The target is the addiction module toxin RelE from Gammaproteobacteria, possibly one domain of it: MKIFIVDDTETALSVPLILNAMSHELRISLFNKLNTYVEHGDIYSCKNLKVLKPKIWKYKGTIYKLRVDAGKESIRVLFAKSKEGDIVIIHVFVKTTRKTPQKEAYRAITVNNLLYKLEKKLYIS

The starting design is a 66-residue minibinder: NITKEKFFEFAKEYLEKVLGISVSEDNDDYDNGDFREWTANKARSNGYSITEEQAKKYSFLFQLAQ

Predicted structure:
């Protein structure tokens, strides 16, 4: 199972740009969590995995939401699955509330709707 | 054996009545393992049989149905 990230320069839809705005500690924690998951994991059995609820957010498809903790901060990694079964990270944000913020959900939905034409980069193999 | 629809009834009960979480909210402040365990145990106490794999599958489908 491979992990890709959206990095499309023409649309400025870039997960690396979002990650670069985060602290070094958060980026390391994210990388380590994803590596551990790829090595060991049925992501669907993971206790940290939920979905962005389709009826609440009124979108088609499936956007997964993975919790990653780093010190006092908690982040959400939003991803879709490719037809090959690979992970495609479409958005990342720092979670500060119990509910998913509207701007973060709409960002992920927008990227997911465009996913078929966006440039993607290999992140973890 | 338990149906998906009956499992969803117990799952809704856990969120709404045990945790006080509305199913109309995208609230992820609960443990997926606790959710599966409670819901499966509730089903068994009501006379249904349910495997661990069924509990995993139905728990995931419950989220997709929200």
């Amino acid at each position: 199972m491979k992990i890709f990230i959206v990095d499309d320069t023409e649309t400025a839809l870039s997960v690396p740009l979002i990650l670069n705005a985060m602290s070094h500690e958060l980026r390391i924690s994210l990388f380590n969590k994803l590596n551990t998951y790829v090595e060991h994991g049925d992501i669907y059995s993971c206790k940290n995995l939920k979905v962005l609820k389709p009826k609440i957010w009124k979108y088609k498809g499936t956007i997964y939401k993975l919790r990653v903790d780093a010190g006092k901060e908690s982040i959400r990694v939003l991803f879709a699955k490719s037809k090959e079964g690979d992970i495609v990270i479409i958005h990342v944000f720092v979670k500060t509330t119990r509910k998913t913020p509207q701007k973060e959900a709409y960002r992920a939905i927008t990227v997911n709707n465009l996913l078929y034409k966006l440039e993607k980069k290999l992140y973890i193999s | 054996n338990i149906t998906k629809e009956k499992f969803f009834e117990f799952a809704k009960e856990y969120l709404e009545k045990v945790l006080g979480i509305s199913v109309s909210e995208d609230n992820d402040d609960y443990d997926n393992g606790d959710f599966r365990e409670w819901t499966a145990n509730k089903a068994r106490s009501n006379g249904y049989s349910i495997t661990e794999e069924q509990a995993k599958k139905y728990s995931f489908l419950f989220q997709l149905a929200q």

The target's site is rich in lysine and arginine, with a strand carrying Lys50 and Val51 flanked by loops and a helix. An acidic binder loop, Glu25 to Asp29, forms salt bridges there, while the binder's third helix lies against target Val51.

Every structure and outcome here is computed, and none comes from an experiment. Each round makes swaps in the parent, the best design so far, and only an improved variant replaces it.

## Round 1

Would I21W/D28E be a step backward for this binder?

Prediction: Yes, binding worsens. The binder's loop residue Asp28 forms salt bridges with target Lys65, Arg76 and Lys95, while Ile21 only grazes target Arg98. Glutamate keeps the charge but may overshoot its partners, or tryptophan may crowd the loop. The variant has no reliable modelled placement to tell these apart.

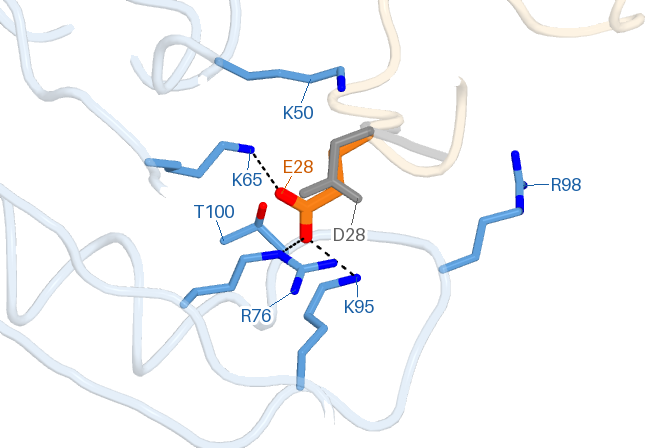
D28E near target Lys50, Lys65, Arg76 and Lys95, with the old side chain gray, the new one orange and target residues blue. Dashes in these pictures mark polar contacts in a single prediction; some don't hold up in repeat predictions, and the text doesn't count them.

## Round 2

Does N27Y/L64K strengthen how the binder holds onto the target?

Prediction: Yes, it strengthens binding. In the binder's loop, Asn27 hardly reaches target Arg98, whereas Tyr27 rests against both Arg98 and Lys99. Aromatic rings suit such long, positive side chains. Binder Asp26 also gains contact with target Thr100, and Lys64 in the third helix touches target Val51 as leucine did. The ring is a plausible source of the gain, though the swaps come together. Both enter the parent.

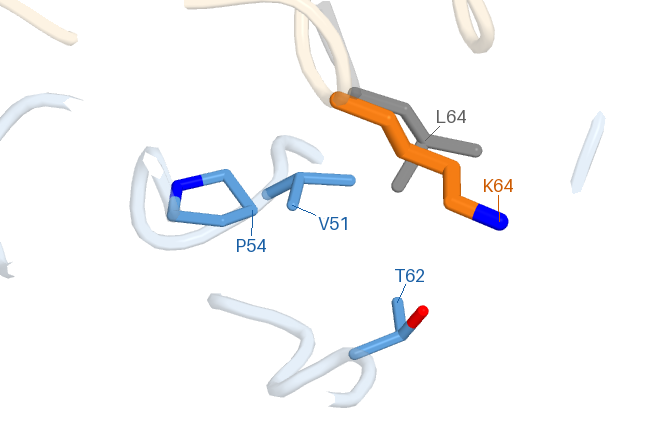
L64K beside target Val51, Pro54 and Thr62.

## Round 3

After D29Q/F60W, does the binder bind the target more or less avidly?

Prediction: Less avidly, it seems. Binder Asp29 has a salt bridge with target Arg98, which neutral glutamine only brushes. In the third helix, Trp60 meets the same target residues as Phe60: Ile43, Tyr44, Val51 and Tyr64. The lost charge pair is the more visible explanation, but the larger ring may also cost something.

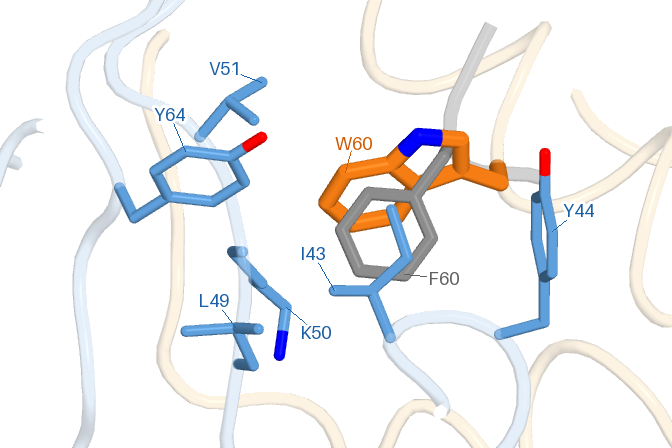
F60W among target Ile43, Tyr44, Val51 and Tyr64.

## Round 4

Does the E25D/D26A variant enhance binding of the binder to the target?

Prediction: No, it greatly reduces binding, and the complex is too uncertain to read. In the parent, binder Glu25 pairs with target Lys99, while Asp26 pairs with target Lys65 and hydrogen-bonds to Trp57. Shortening the first acid and removing the second probably weakens neighbouring anchors of the loop.

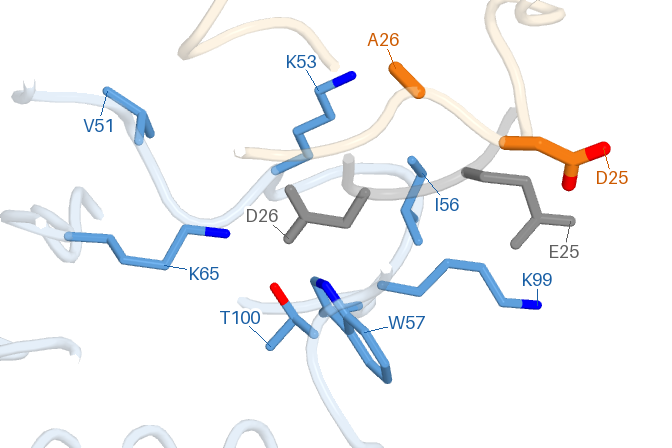
E25D/D26A overlaid on the parent's pose, near target Trp57, Lys65 and Lys99.

## Round 5

In which direction does D26S/F60Y push binding?

Prediction: Sharply downward, with no dependable binding position. Serine can hydrogen-bond but cannot replace the salt bridge from binder Asp26 to target Lys65. Tyrosine adds a hydroxyl where binder Phe60 meets a largely hydrophobic patch. Either could be responsible.

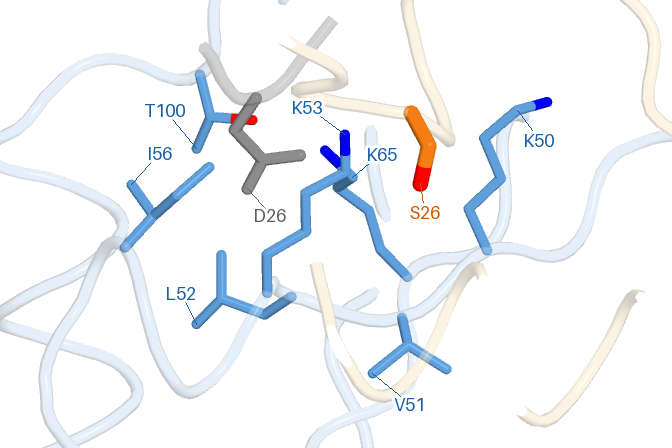
D26S overlaid on the parent's pose, near target Lys53, Lys65 and Thr100.

## Round 6

Would D31L/F60L be a step backward for this binder?

Prediction: Yes, a long one, and the placement becomes uncertain. The binder's loop residue Asp31 scarcely touches target Lys47, but its charge may suit the positive surroundings. Leu60 gives up the flat ring that lies against target Tyr44, Val51 and Tyr64. The two costs cannot be separated.

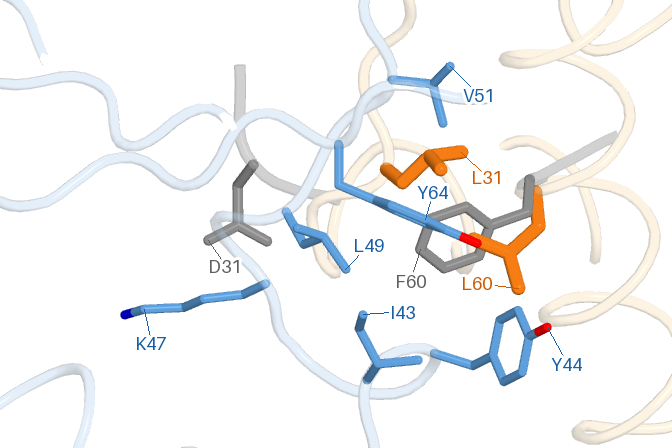
D31L/F60L overlaid on the parent's pose, near target Tyr44, Lys47, Val51 and Tyr64.

## Round 7

Does S24A/A65V strengthen how the binder holds onto the target?

Prediction: No, binding stays roughly where it was. Before and after, binder loop position 24 only skims target Ile56, and helix position 65 only skims target Lys55. Small, uncharged replacements at the rim seem to matter little, and the parent stays.

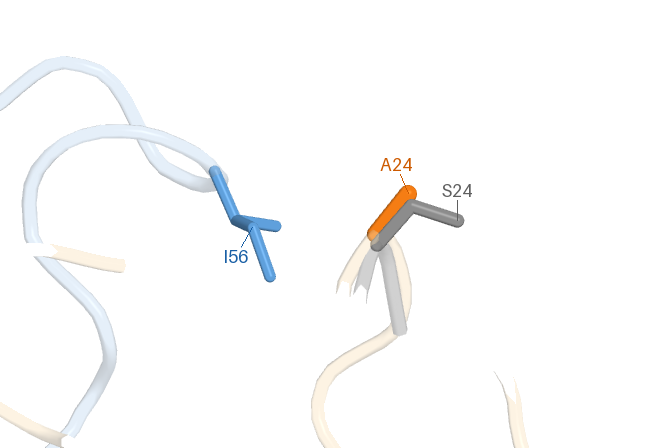
S24A beside target Ile56.

## Round 8

After Y27S/N32D, does the binder bind the target more or less avidly?

Prediction: Less avidly, it seems. Binder Ser27 gives up tyrosine's contacts with target Arg98 and Lys99, and Asp26 loses target Thr100. In the binder's second helix, Asp32 keeps asparagine's hydrogen bond to the backbone of target Leu49 and adds a salt bridge with Lys50, but loses Lys47. The new charge pair apparently cannot offset these losses.

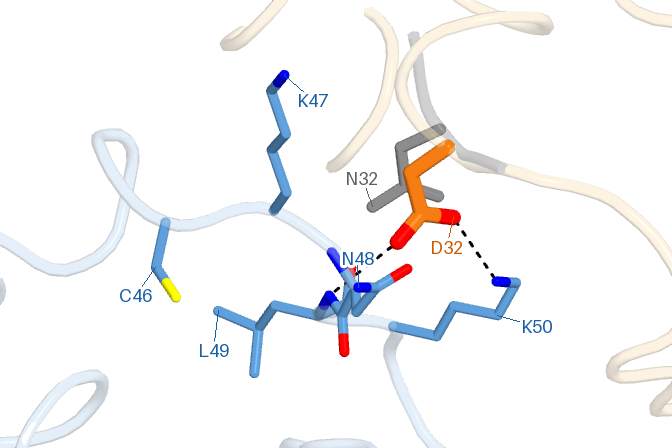
N32D beside target Lys47, Leu49 and Lys50.

## Round 9

Does the I21R/D28N variant enhance binding of the binder to the target?

Prediction: No, it reduces binding severely, leaving no trustworthy model of the complex. Asparagine keeps the shape of binder Asp28 but lacks the charge that pairs with target Lys65, Arg76 and Lys95. Arg21 also brings positive charge near target Arg98. Both plausibly spoil the electrostatic match.

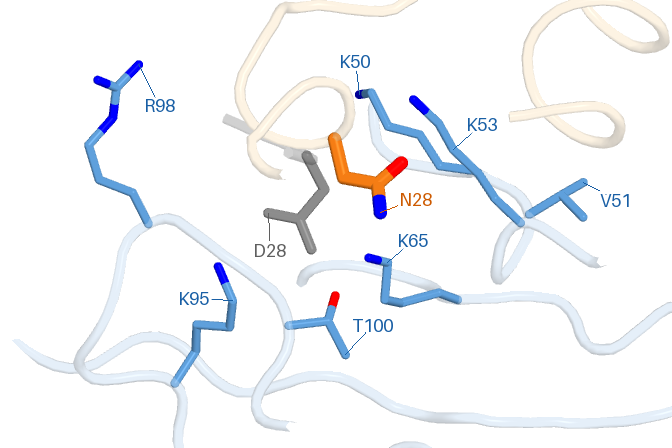
D28N overlaid on the parent's pose, near target Lys50, Lys65 and Lys95.

## Round 10

In which direction does D26K/N32F push binding?

Prediction: Far downward, with the binder's position unresolved. Binder Lys26 puts a positive charge where aspartate paired with target Lys65. Phe32 is bulky and lacks the amide with which asparagine bonds to the backbone of target Leu49. Repulsion and crowding could both contribute.

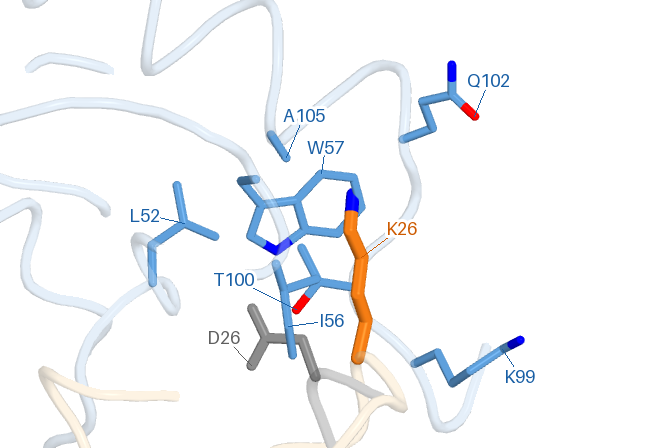
D26K overlaid on the parent's pose, near target Trp57, Lys99 and Thr100.

## Round 11

Would D31T be a step backward for this binder?

Prediction: Yes, binding worsens greatly, and no reliable placement emerges. Binder Asp31 makes only glancing contact with target Lys47, so the contacts do not explain this. The loop may depend on its overall negative charge, or on the shape aspartate allows.

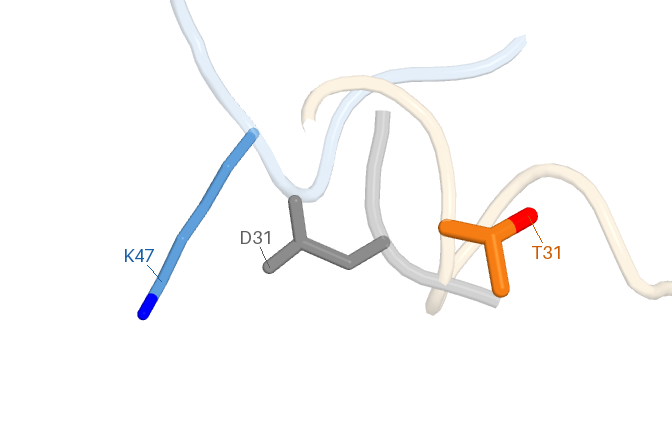
D31T overlaid on the parent's pose, beside target Lys47.

## Round 12

Does D28Y/Q63W strengthen how the binder holds onto the target?

Prediction: No, binding gets much weaker, and the arrangement is in doubt. Tyrosine removes the salt bridges of binder Asp28. In the third helix, tryptophan replaces Gln63, which lies against target Lys50 and hydrogen-bonds to the backbone of Val51. Large rings probably fit poorly in one or both of these polar spots.

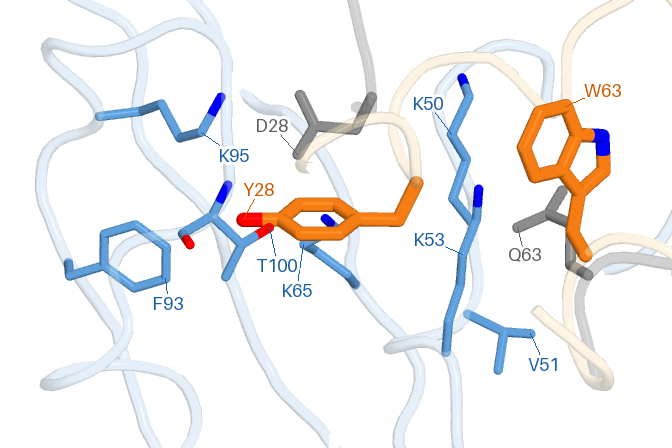
D28Y/Q63W overlaid on the parent's pose, near target Lys50, Val51, Lys65 and Lys95.

## Round 13

After S24D/D31T, does the binder bind the target more or less avidly?

Prediction: More avidly, it seems. Binder Asp24, like serine, only skims target Ile56, and Thr31 lightly touches target Lys47, Asn48, Lys50 and Arg67. Binder Gly33 gains a backbone hydrogen bond with target Lys47, while Asp28 still touches target Lys95 but loses that salt bridge.

D31T alone fares badly in this same parent, so Asp24 makes the difference when Thr31 is present. Its contacts do not show why, but it may help by restoring the loop's negative charge. Both swaps carry forward.

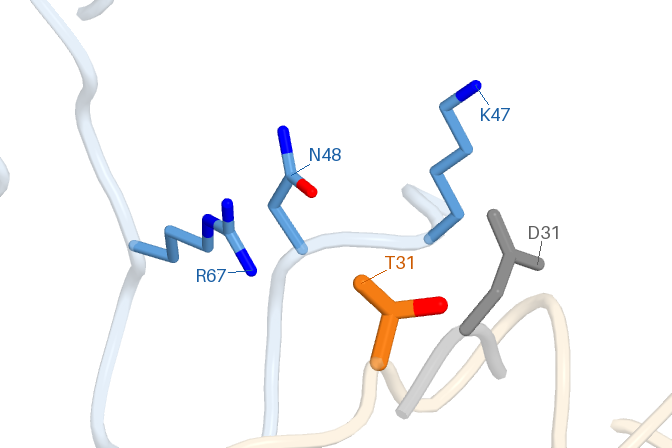
D31T beside target Lys47, Asn48 and Arg67.

## Round 14

Does the N32S/R36K variant enhance binding of the binder to the target?

Prediction: No, it reduces binding steeply, and the fit cannot be placed with confidence. In the binder's second helix, Asn32 hydrogen-bonds to the backbone of target Leu49, and Arg36 to that of target Ser45. The shorter replacements may fail to reach, though neither is tested alone.

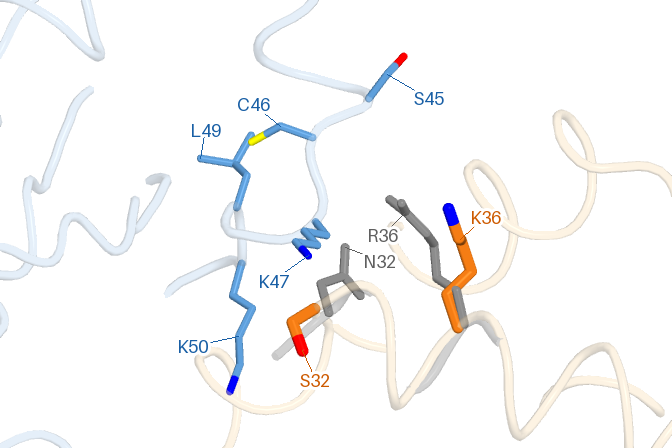
N32S/R36K overlaid on the parent's pose, near target Ser45, Lys47 and Leu49.

## Round 15

In which direction does R36W/A65Y push binding?

Prediction: Upward. Binder Trp36 trades arginine's hydrogen bond to target Ser45 for packing against Cys46 and Lys47, and binder Glu37 gains a salt bridge with that lysine. Binder Lys64 gains a hydrogen bond to target Thr62, although a few packing contacts elsewhere disappear. Tyr65, like alanine, hardly reaches target Lys55. Replacing a positive charge with a ring beside target Lys47 plausibly helps, but the result belongs to the pair. Both join the parent.

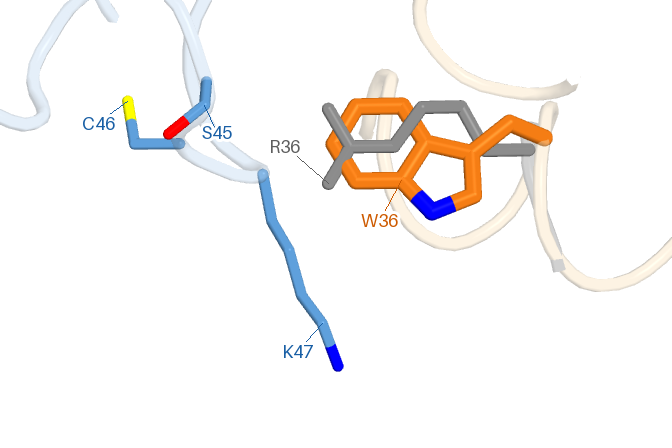
R36W beside target Ser45, Cys46 and Lys47.

## Round 16

Would L61E be a step backward for this binder?

Prediction: No, more like standing still. Neither leucine nor glutamate at this position in the binder's third helix makes lasting contact with the target, and a few contacts shift elsewhere. Extra negative charge apparently does little here, so Leu61 stays.

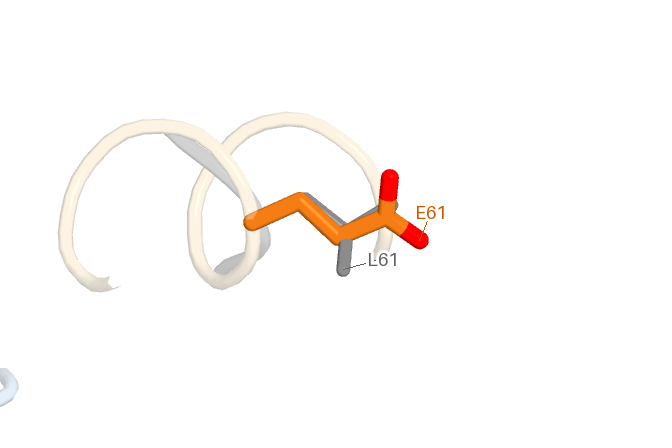
L61E, with no target residue close enough to draw.

## Round 17

Does Y27S strengthen how the binder holds onto the target?

Prediction: No, binding gets far weaker. Binder Ser27 makes a backbone hydrogen bond to target Lys50 but loses the ring's packing on Arg98 and Lys99. As in round 8, binder Asp26 lets go of target Thr100, and a regained salt bridge from Asp28 to target Lys95 does not compensate. This single swap isolates the value of Tyr27, which seems to steady its neighbours too.

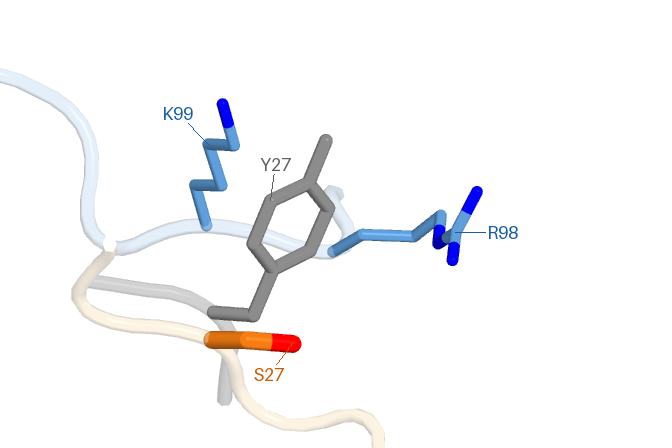
Y27S beside target Arg98 and Lys99.

## Round 18

After K64M, does the binder bind the target more or less avidly?

Prediction: More avidly, it seems. Binder Lys64 hydrogen-bonds to target Thr62 and the backbone of Gly61. Methionine instead nestles against target Val51 and Pro54, while binder Phe60 loses target Tyr64. The original leucine contacted only Val51, so a flexible, nonpolar chain that also reaches the proline appears to fit well. Met64 is kept.

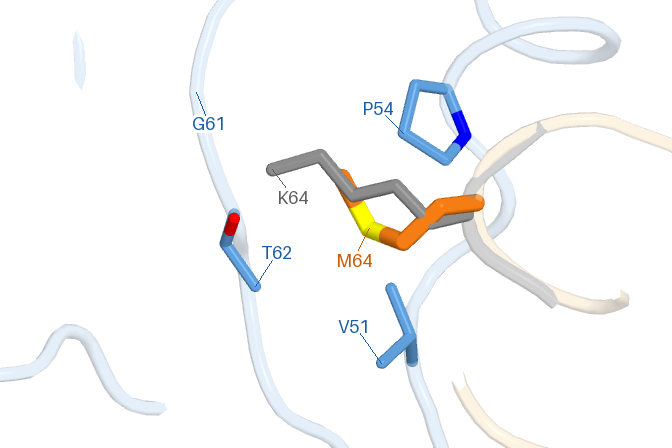
K64M among target Val51, Pro54, Gly61 and Thr62.

## Round 19

Does the E25R/D26L variant enhance binding of the binder to the target?

Prediction: No, it reduces binding drastically, with no credible placement. Binder Arg25 reverses the charge facing target Lys99. Leu26 can neither pair with target Lys65 nor make aspartate's side-chain hydrogen bonds to Trp57 and Thr100. Every variant lacking Asp26 fares far worse, although each carries a second swap.

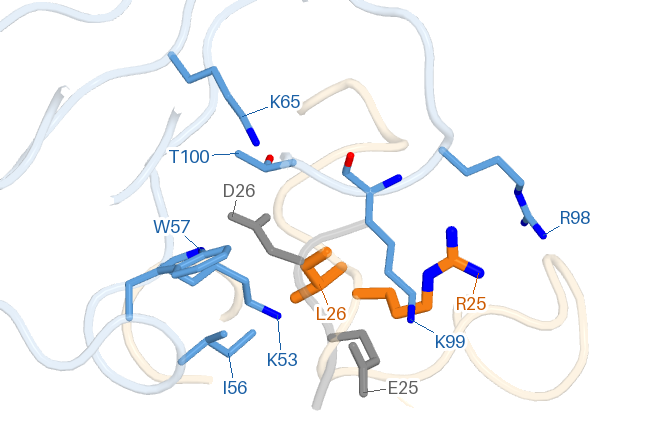
E25R/D26L overlaid on the parent's pose, near target Trp57, Lys65, Lys99 and Thr100.

## What this target wants

The best design comes from round 18 and carries S24D/N27Y/D31T/R36W/L64M/A65Y. It is predicted to bind far better than the start, with a confidently modelled interface: NITKEKFFEFAKEYLEKVLGISVDEDYDDYTNGDFWEWTANKARSNGYSITEEQAKKYSFLFQMYQ

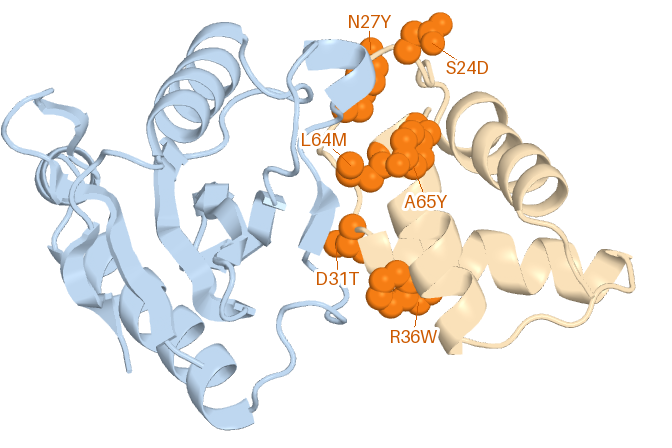
The final complex, with the target pale blue, the binder pale orange and side chains that differ from the start as orange spheres.

The predictions favor an acidic binder loop. Glu25 pairs with target Lys99, Asp26 with Lys65, Asp28 with Lys50, Lys65 and Arg76, and Asp29 with Arg98. Among these acids, position 27 wants a ring to lie against target Arg98 and Lys99.

In the binder's second helix, they favor Asn32 bonding to the target's backbone, with Trp36 and Glu37 meeting target Lys47. In the third, they favor nonpolar Phe60 and Met64 around target Val51, with Gln63 bonding to its backbone. Single swaps directly support Tyr27 and Met64, while most other preferences rest on contacts and paired swaps.

The predictions argue against reducing the loop's negative charge, even at a position with little contact: Thr31 succeeds only alongside Asp24. They also disfavor variants that shrink Tyr27, replace Phe60, or put bulky rings at the polar binder positions 28, 32 and 63.